# Mutating an antibody Fv against a protein adenylyltransferase

The target, a protein adenylyltransferase: MSKEEIFEKIARLLKNRGVRKVAVFGSYVRGEEKPESDIDIIVEFSERKSLLELVKIERELSEVLGIKVDLLTEKSISPYLIDTIKREMKVIYG

The starting Fv: VH: QVQLVQSGAEVKKPGASVKVSCKASGYTFDDALYNWMRQAPGQGLEWMGWIFRYDGKTTYADKFQGRVTFTLDTSISTAYMELSRLRSDDTAVYYCARPDDDGVPAFAYWGQGTLVTVSS VL: DVVMTQSPLSLPVTLGQPASISCRSSQSLVYKYGVNFLHWYLQKPGQSPQLLIYLASFRYSGVPDRFSGSGSGTDFTLKISRVEAEDVGVYYCMQGLERPYTFGQGTKLEIK

The two are predicted to dock like this:
């Protein structure tokens, strides 16, 4: 599965869960990913999600992709890192 | 409300194949994992794998790898499980099941089961 | 594979009395934030399994509140506060964390 196909699948699957915006950052955006690399995803939901709901969504994505997924919201990101992440991220939906 | 309706009971000889259908109705066109389980008479449940409705990706438990195939016909909202080279210890009730659309991670909807009997 | 071990395997209970079923996994079922991927099903005589409890402690829609689940890591319990006739059947725990997903052997609940 190509990187573009992976990103399309992520966008499609998250769209069905009430997202407004989806972006990828980290090694998958920089072209530095390895087979065991996590895929780092930042999402903005239309409605607030509980921590339990986020765990469910993250786990489902990891299962169907066969890749470990790290699903984050903007509020869960360290203030020291957020500007760097926003500059490198690739919006794949929204 | 999702409803899963499976095909009827089958009697097969050793070495044959069987194909069980699982037709989904209600609000079932969402991307979901359709799981297959079996239950030998008087025994517990055994997970066989799943097929993802979105793209047809399959995962098979190692025990069944090479003998089981999951397929879809999305035009009629039906999932299929085919098990080949049947043995007498494949006699079981076969179930399809899937999670709830509301993010419930466990199997909320089950088909009624299909008895497959393998005897000489 | 993760081995799921239930006890007891046979559980005769007097109507109106409590019941307790134990499930133990060969490895931890804890995911992020303390979420445990352990589920409970009831298979009534002649029926398909039905979901009772998911993620160790959450009752599925329509399940009476006399059913409760608890536990974390490797040890889990399903409790029925007062057994009713409709509760007869075989209870299964299942782990959904590691493939292949695996079930306990089942606990057959019967009325004395």
């Amino acid at each position: 599965m190509s990187k573009e196909e992976i990103f399309e699948k992520i966008a499609r699957l998250l769209k069905n869960r009430g997202v407004r915006k989806v972006a990828v950052f980290g090694s998958y955006v920089r072209g530095e990913e390895k087979p065991e690399s996590d895929i780092d995803i930042i999402v903005e939901f239309s409605e607030r999600k509980s921590l339990l709901e986020l765990v469910k969504i993250e786990r489902e994505l990891s299962e169907v992709l066969g890749i470990k997924v790290d699903l984050l919201t903007e509020k869960s990101i360290s203030p020291y890192l957020i500007d760097t992440i926003k500059r490198e991220m690739k919006v794949i939906y929204g | 409300q999702v409803q899963l309706v499976q095909s009827g009971a089958e009697v097969k000889k050793p070495g044959a194949s069987v194909k069980v259908s699982c037709k989904a109705s209600g609000y079932t066109f969402d991307d979901a994992l359709y799981n297959w389980m079996r239950q030998a008479p008087g025994q517990g449940l055994e997970w066989m794998g799943w097929i993802f409705r979105y793209d047809g990706k399959t995962t098979y438990a190692d025990k069944f790898q090479g003998r089981v195939t999951f397929t879809l016909d999305t035009s009629i909202s039906t999932a299929y499980m085919e098990l080949s080279r049947l043995r007498s210890d494949d006699t079981a009730v076969y179930y399809c099941a899937r999670p709830d659309d509301d993010g419930v991670p466990a199997f909320a909807y089950w088909g009624q089961g299909t008895l497959v009997t393998v005897s000489s | 594979d993760v081995v799921m071990t239930q006890s007891p395997l046979s559980l005769p209970v007097t109507l109106g009395q409590p019941a307790s079923i134990s499930c133990r996994s060969s490895q931890s079922l804890v995911y992020k934030y303390g979420v445990n991927f352990l589920h409970w099903y009831l298979q009534k005589p002649g029926q398909s399994p039905q979901l009772l409890i998911y993620l160790a402690s959450f009752r599925y829609s329509g399940v009476p509140d006399r059913f409760s689940g608890s536990g974390s890591g490797t040890d889990f319990t399903l409790k029925i506060s007062r057994v009713e006739a409709e509760d007869v059947g075989v209870y299964y725990c299942m782990q959904g964390l590691e493939r292949p997903y695996t079930f306990g052997q089942g606990t057959k609940l019967e009325i004395k």

All structures and outcomes here were computed, and none was confirmed by experiment.

## Trial 1: L:Y54F and L:G96A

With L:Y54F and L:G96A, predicted binding was about the same, so the starting Fv remained the working design. (H: and L: mark the heavy and light chains, target residues have no prefix, and each chain is numbered sequentially.) L:Y54 had only grazed K56, leaving little to lose. L:A96 made a backbone hydrogen bond to R59, to no evident benefit.

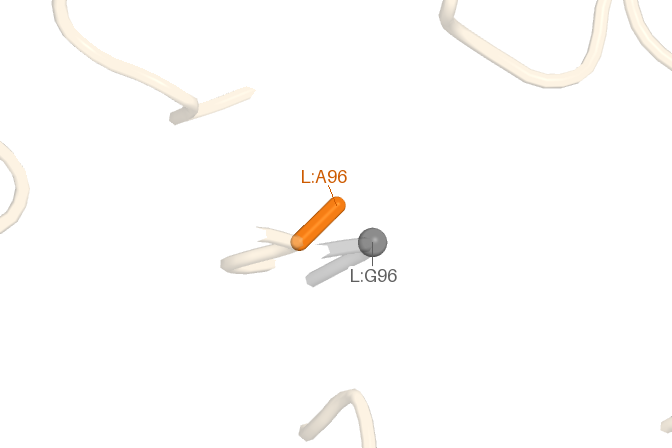
L:G96A, with the old residue gray and the new orange; target residues, blue in close-ups, are too distant to appear here. Here and below, any dashes link polar atoms that lie close in one sampled model; a bond that most other predictions lack is treated as absent in the text.

## Trial 2: H:D101F

H:D101F came out positive for computed binding and was kept. The aspartate in CDR-H3 had no steady partner, whereas phenylalanine lay against R17, K56 and I57. The ring probably helped by covering the isoleucine and the hydrocarbon stems of the basic residues.

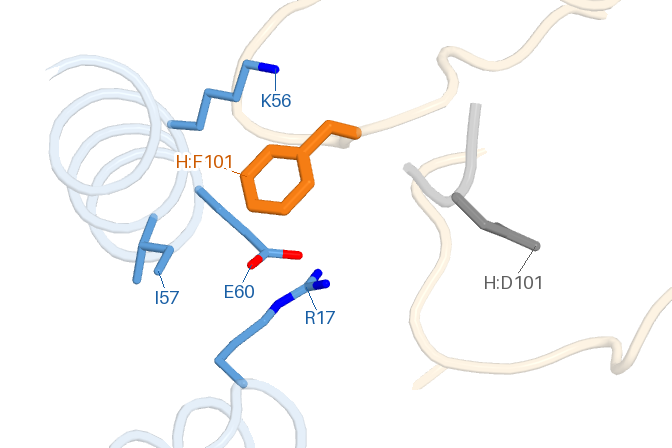
H:D101F with R17, K56, I57 and E60, the old binder laid onto the new pose.

## Trial 3: L:Y101F

When the binder carried L:Y101F, its predicted affinity fell, and the mutation was dropped. Removing the hydroxyl from this CDR-L3 tyrosine erased its hydrogen bond to E63, and the bare ring found no lasting contact. That suggested the polar tip was the useful part.

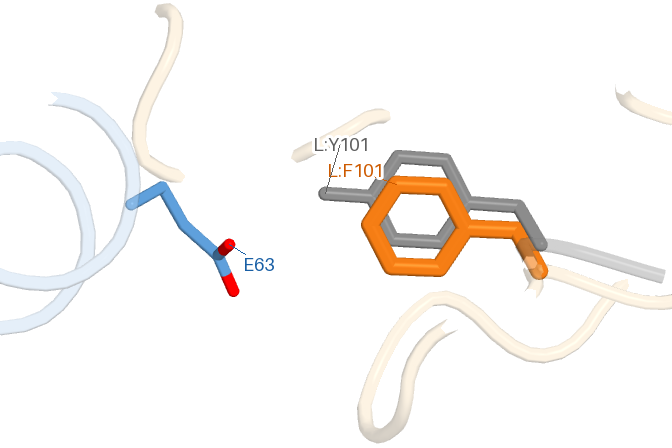
L:Y101F beside E63.

## Trial 4: H:D31F and H:P99R

Modelled binding rose with H:D31F and H:P99R, and both joined the working design. In CDR-H1, H:F31 traded a hydrogen bond to N16 for nonpolar contact with L13. In CDR-H3, H:R99 formed a salt bridge to E63 where proline had no steady contact. Nearby, H:F101 left K56 and gained L13, L61 and V64. Better hydrophobic burial, charge pairing or both could explain the gain.

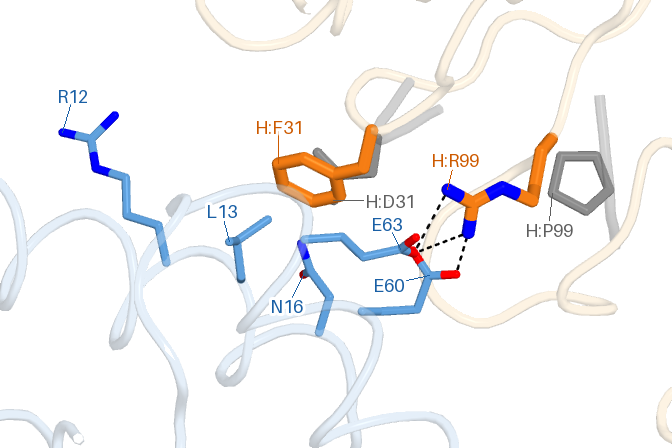
H:D31F and H:P99R with R12, L13, N16, E60 and E63.

## Trial 5: L:F37Y and L:A56V

With L:F37Y and L:A56V, the Fv was predicted to bind more tightly, so both were carried forward. L:Y37 in CDR-L1 stayed against R59 but lost phenylalanine's contact with V55. Neither L:A56 nor L:V56 steadily touched the target. The contacts did not explain this improvement.

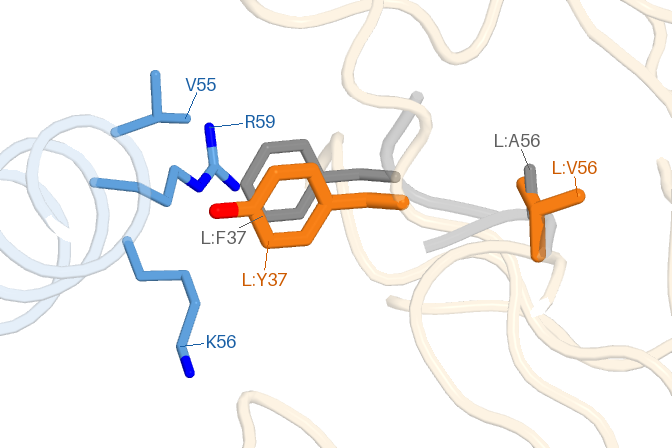
L:F37Y and L:A56V with V55, K56 and R59.

## Trial 6: H:L33F and L:Y33V

Against the working design, H:L33F with L:Y33V was negative for computed binding and was set aside. H:F33 met V64 just as leucine had. In CDR-L1, tyrosine had spanned L51 and V55, while the shorter valine reached only L51. Poorer coverage of that hydrophobic patch was a plausible cause, though the bulkier H:F33 may have contributed.

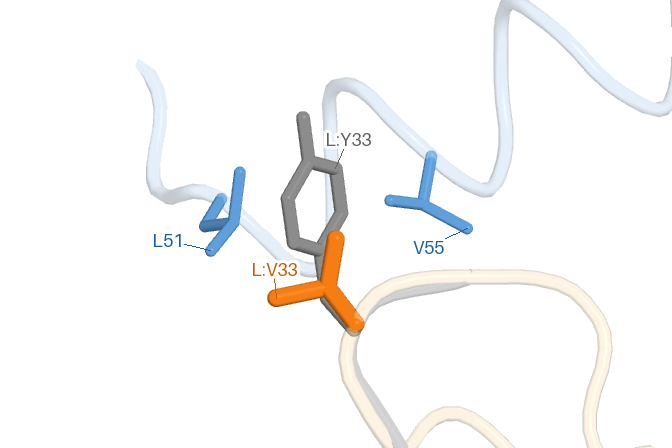
L:Y33V with L51 and V55.

## Trial 7: L:G96S

Predicted affinity held about steady when the binder carried L:G96S, and the working design stayed unchanged. Glycine and serine made the same hydrogen bond from CDR-L3 to R59. It ran through the backbone, which probably made it indifferent to a small side chain.

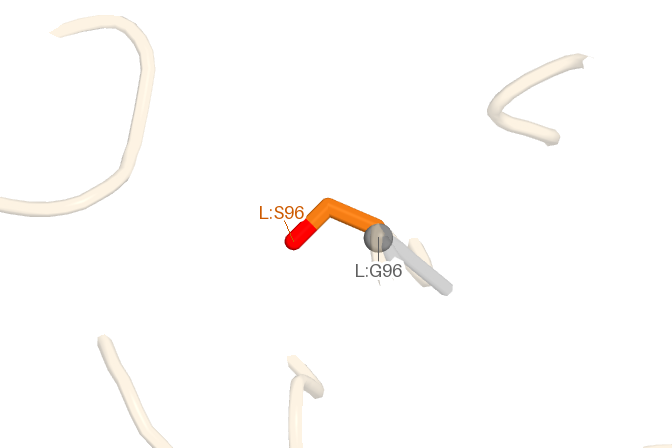
L:G96S, with no target residue near enough to draw.

## Trial 8: L:Y31D and L:G96A

Given L:Y31D and L:G96A, modelled binding dropped sharply, and neither was kept. L:Y31 in CDR-L1 had rested on V55 and R59 while hydrogen bonding to E58. Aspartate merely brushed V55 and brought negative charge toward E58. Since L:A96 retained its backbone bond and had been tolerated in trial 1, the lost tyrosine was the likelier cause.

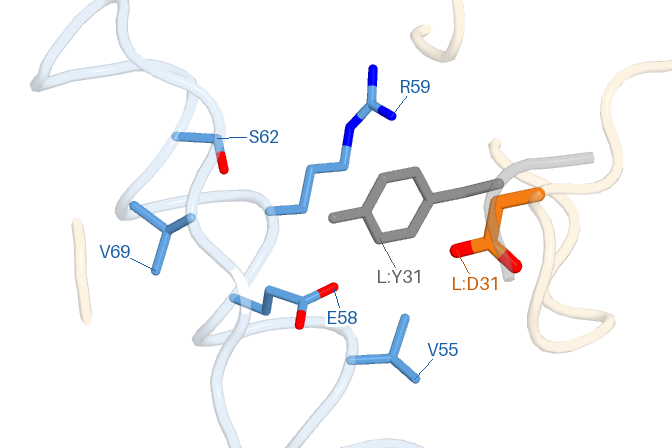
L:Y31D with V55, E58, R59, S62 and V69.

## Trial 9: H:F31W and H:W50N

With H:F31W and H:W50N, the Fv was expected to bind less tightly, and the pair was discarded. The larger H:W31 reached R12 and N16 as well as L13. In CDR-H2, however, asparagine lost the contact H:W50 had made with E63, and H:R99 lost a salt bridge to E60. Those losses may have outweighed the added surface.

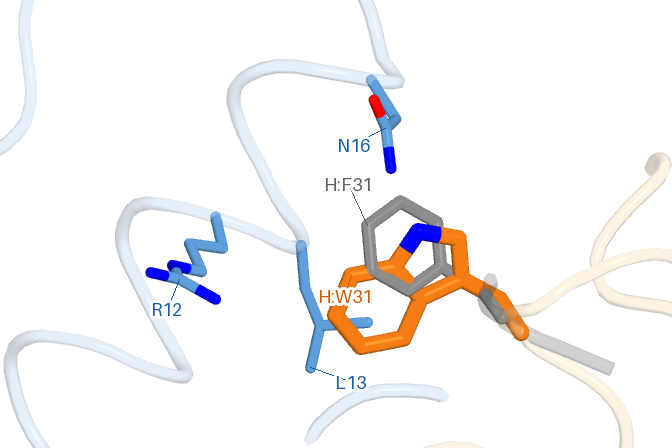
H:F31W with R12, L13 and N16.

## Trial 10: H:F101R and L:Y31N

H:F101R with L:Y31N was strongly negative for computed binding and was rejected. The complex could not be modelled reliably, so there were no new contacts to read. H:F101 had nestled among L13, R17, E60, L61 and V64, a largely hydrophobic site likely to disfavor a charged side chain. Removing the L:Y31 ring could also have been costly.

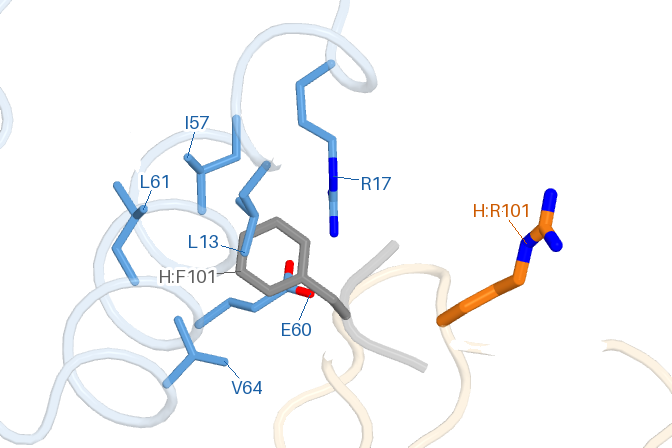
H:F101R with L13, R17, I57, E60, L61 and V64.

## Trial 11: H:Y54H and H:K57L

When the binder carried H:Y54H and H:K57L, predicted affinity hardly moved, and neither CDR-H2 mutation was adopted. Tyrosine had lain along K9 and R12, whereas histidine only skimmed R12. Leucine preserved lysine's contact with V64, which presumably needed only hydrocarbon. These positions seemed tolerant, although opposing effects could have cancelled.

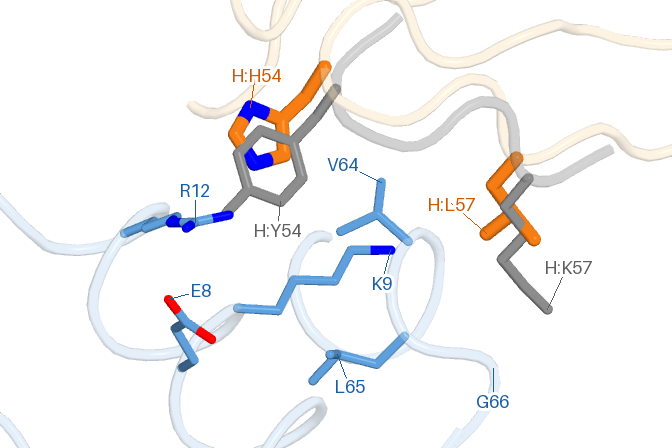
H:K57L and H:Y54H with target residues including K9, R12, V64 and L65.

## Trial 12: H:R53N and L:G96S

Modelled binding rose with H:R53N and L:G96S, and both entered the working design. Neither H:R53 nor H:N53 in CDR-H2 held a target contact, and L:S96 kept the backbone bond to R59. Serine alone had been neutral in trial 7, pointing to H:R53N or the combination. The effect may have been indirect, as neighboring H:Y54 now reached L13.

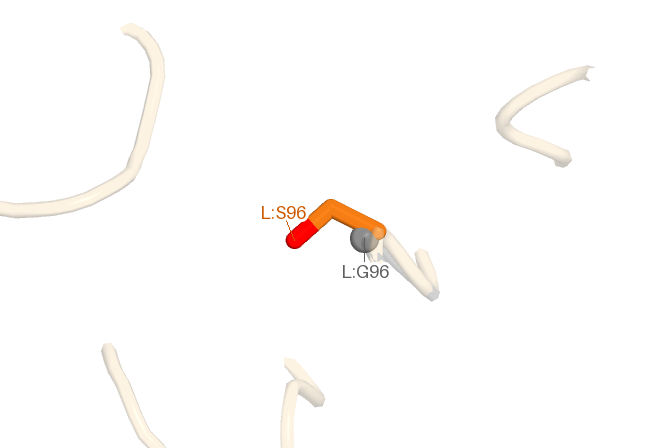
L:G96S, with no target residue within drawing distance.

## Trial 13: L:L55F and L:Y101F

With L:L55F and L:Y101F, the Fv was predicted to bind far less tightly, so the working design stood. L:F55 in CDR-L2 touched L52 in addition to K56, but L:F101 again could not hydrogen bond to E63. Trial 3 implicated the missing hydroxyl, and the steeper fall here hinted that the bulkier L:F55 carried its own cost.

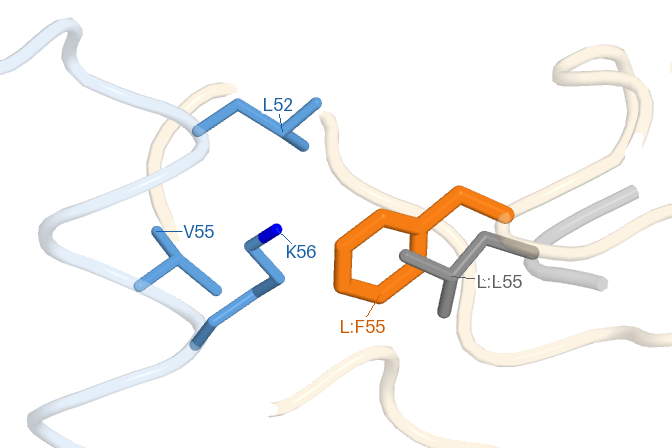
L:L55F with L52, V55 and K56.

## Trial 14: H:W50D and L:Y31E

H:W50D with L:Y31E was heavily negative for computed binding and was not retained. L:E31 formed a salt bridge with R59 but gave up tyrosine's contacts with V55 and E58. H:D50 lost touch with E63, which its charge might repel, and the salt bridge from L:R99 to E63 disappeared. A new charge pair apparently could not make up for the lost aromatic residues.

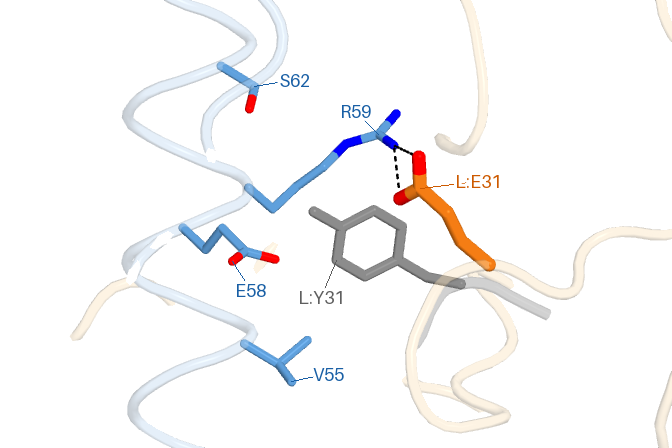
L:Y31E with V55, E58, R59 and S62.

## Trial 15: H:W50L and H:D55N

When the binder carried H:W50L and H:D55N, predicted affinity fell steeply, and both were dropped. No dependable binding geometry emerged. The mutations removed the ring that had leaned on E63 and the charge that had paired with K9, and either loss could have mattered.

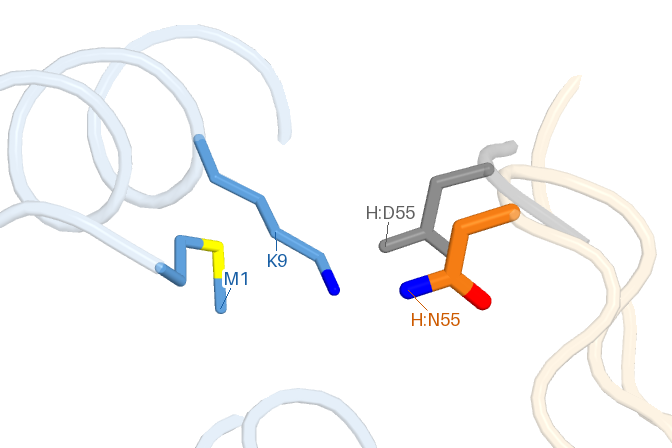
H:D55N with M1 and K9.

## What this target wants from a binder

The best design came from trial 12 and carried H:D31F, H:R53N, H:P99R, H:D101F, L:F37Y, L:A56V and L:G96S. Its predicted binding was far better than the starting Fv's, with a confidently modelled interface.

Its sequence: VH: QVQLVQSGAEVKKPGASVKVSCKASGYTFDFALYNWMRQAPGQGLEWMGWIFNYDGKTTYADKFQGRVTFTLDTSISTAYMELSRLRSDDTAVYYCARRDFDGVPAFAYWGQGTLVTVSS VL: DVVMTQSPLSLPVTLGQPASISCRSSQSLVYKYGVNYLHWYLQKPGQSPQLLIYLVSFRYSGVPDRFSGSGSGTDFTLKISRVEAEDVGVYYCMQSLERPYTFGQGTKLEIK

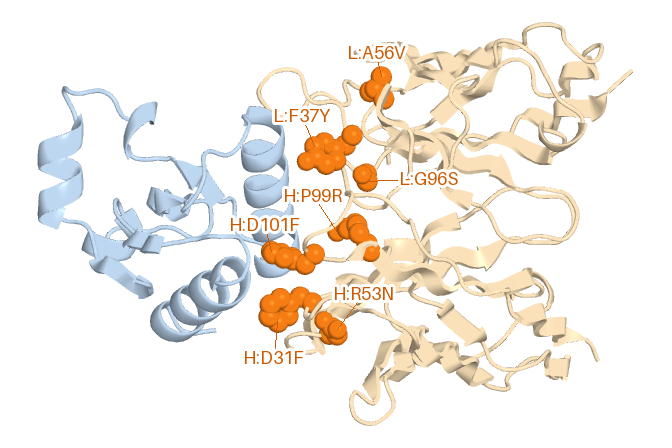
The final complex, with the target pale blue, the binder pale orange and the mutated side chains as orange spheres.

The predictions favored aromatic rings over the hydrophobic surface of L13, L61 and V64. H:F101 had the clearest support, having helped as a single mutation, and H:F31 and H:F52 covered the same area. On the light chain, they favored L:Y31 across V55, E58 and R59, with L:Y33 spanning L51 and V55.

Around those patches, the favored design matched the target's charges: H:R99 with E60 and E63, L:R99 with E63, L:K32 with E58 and D70, H:D55 with K9, and H:D102 with R17. E63 also engaged the hydroxyl of L:Y101 and the ring of H:W50.

The predictions argued against removing that hydroxyl, making L:Y31 small or acidic, shrinking H:W50, or putting arginine in place of H:F101, though all but the first were tested only in pairs. Extra contacts from a larger ring or a new salt bridge did not rescue predicted binding in designs that gave up these residues.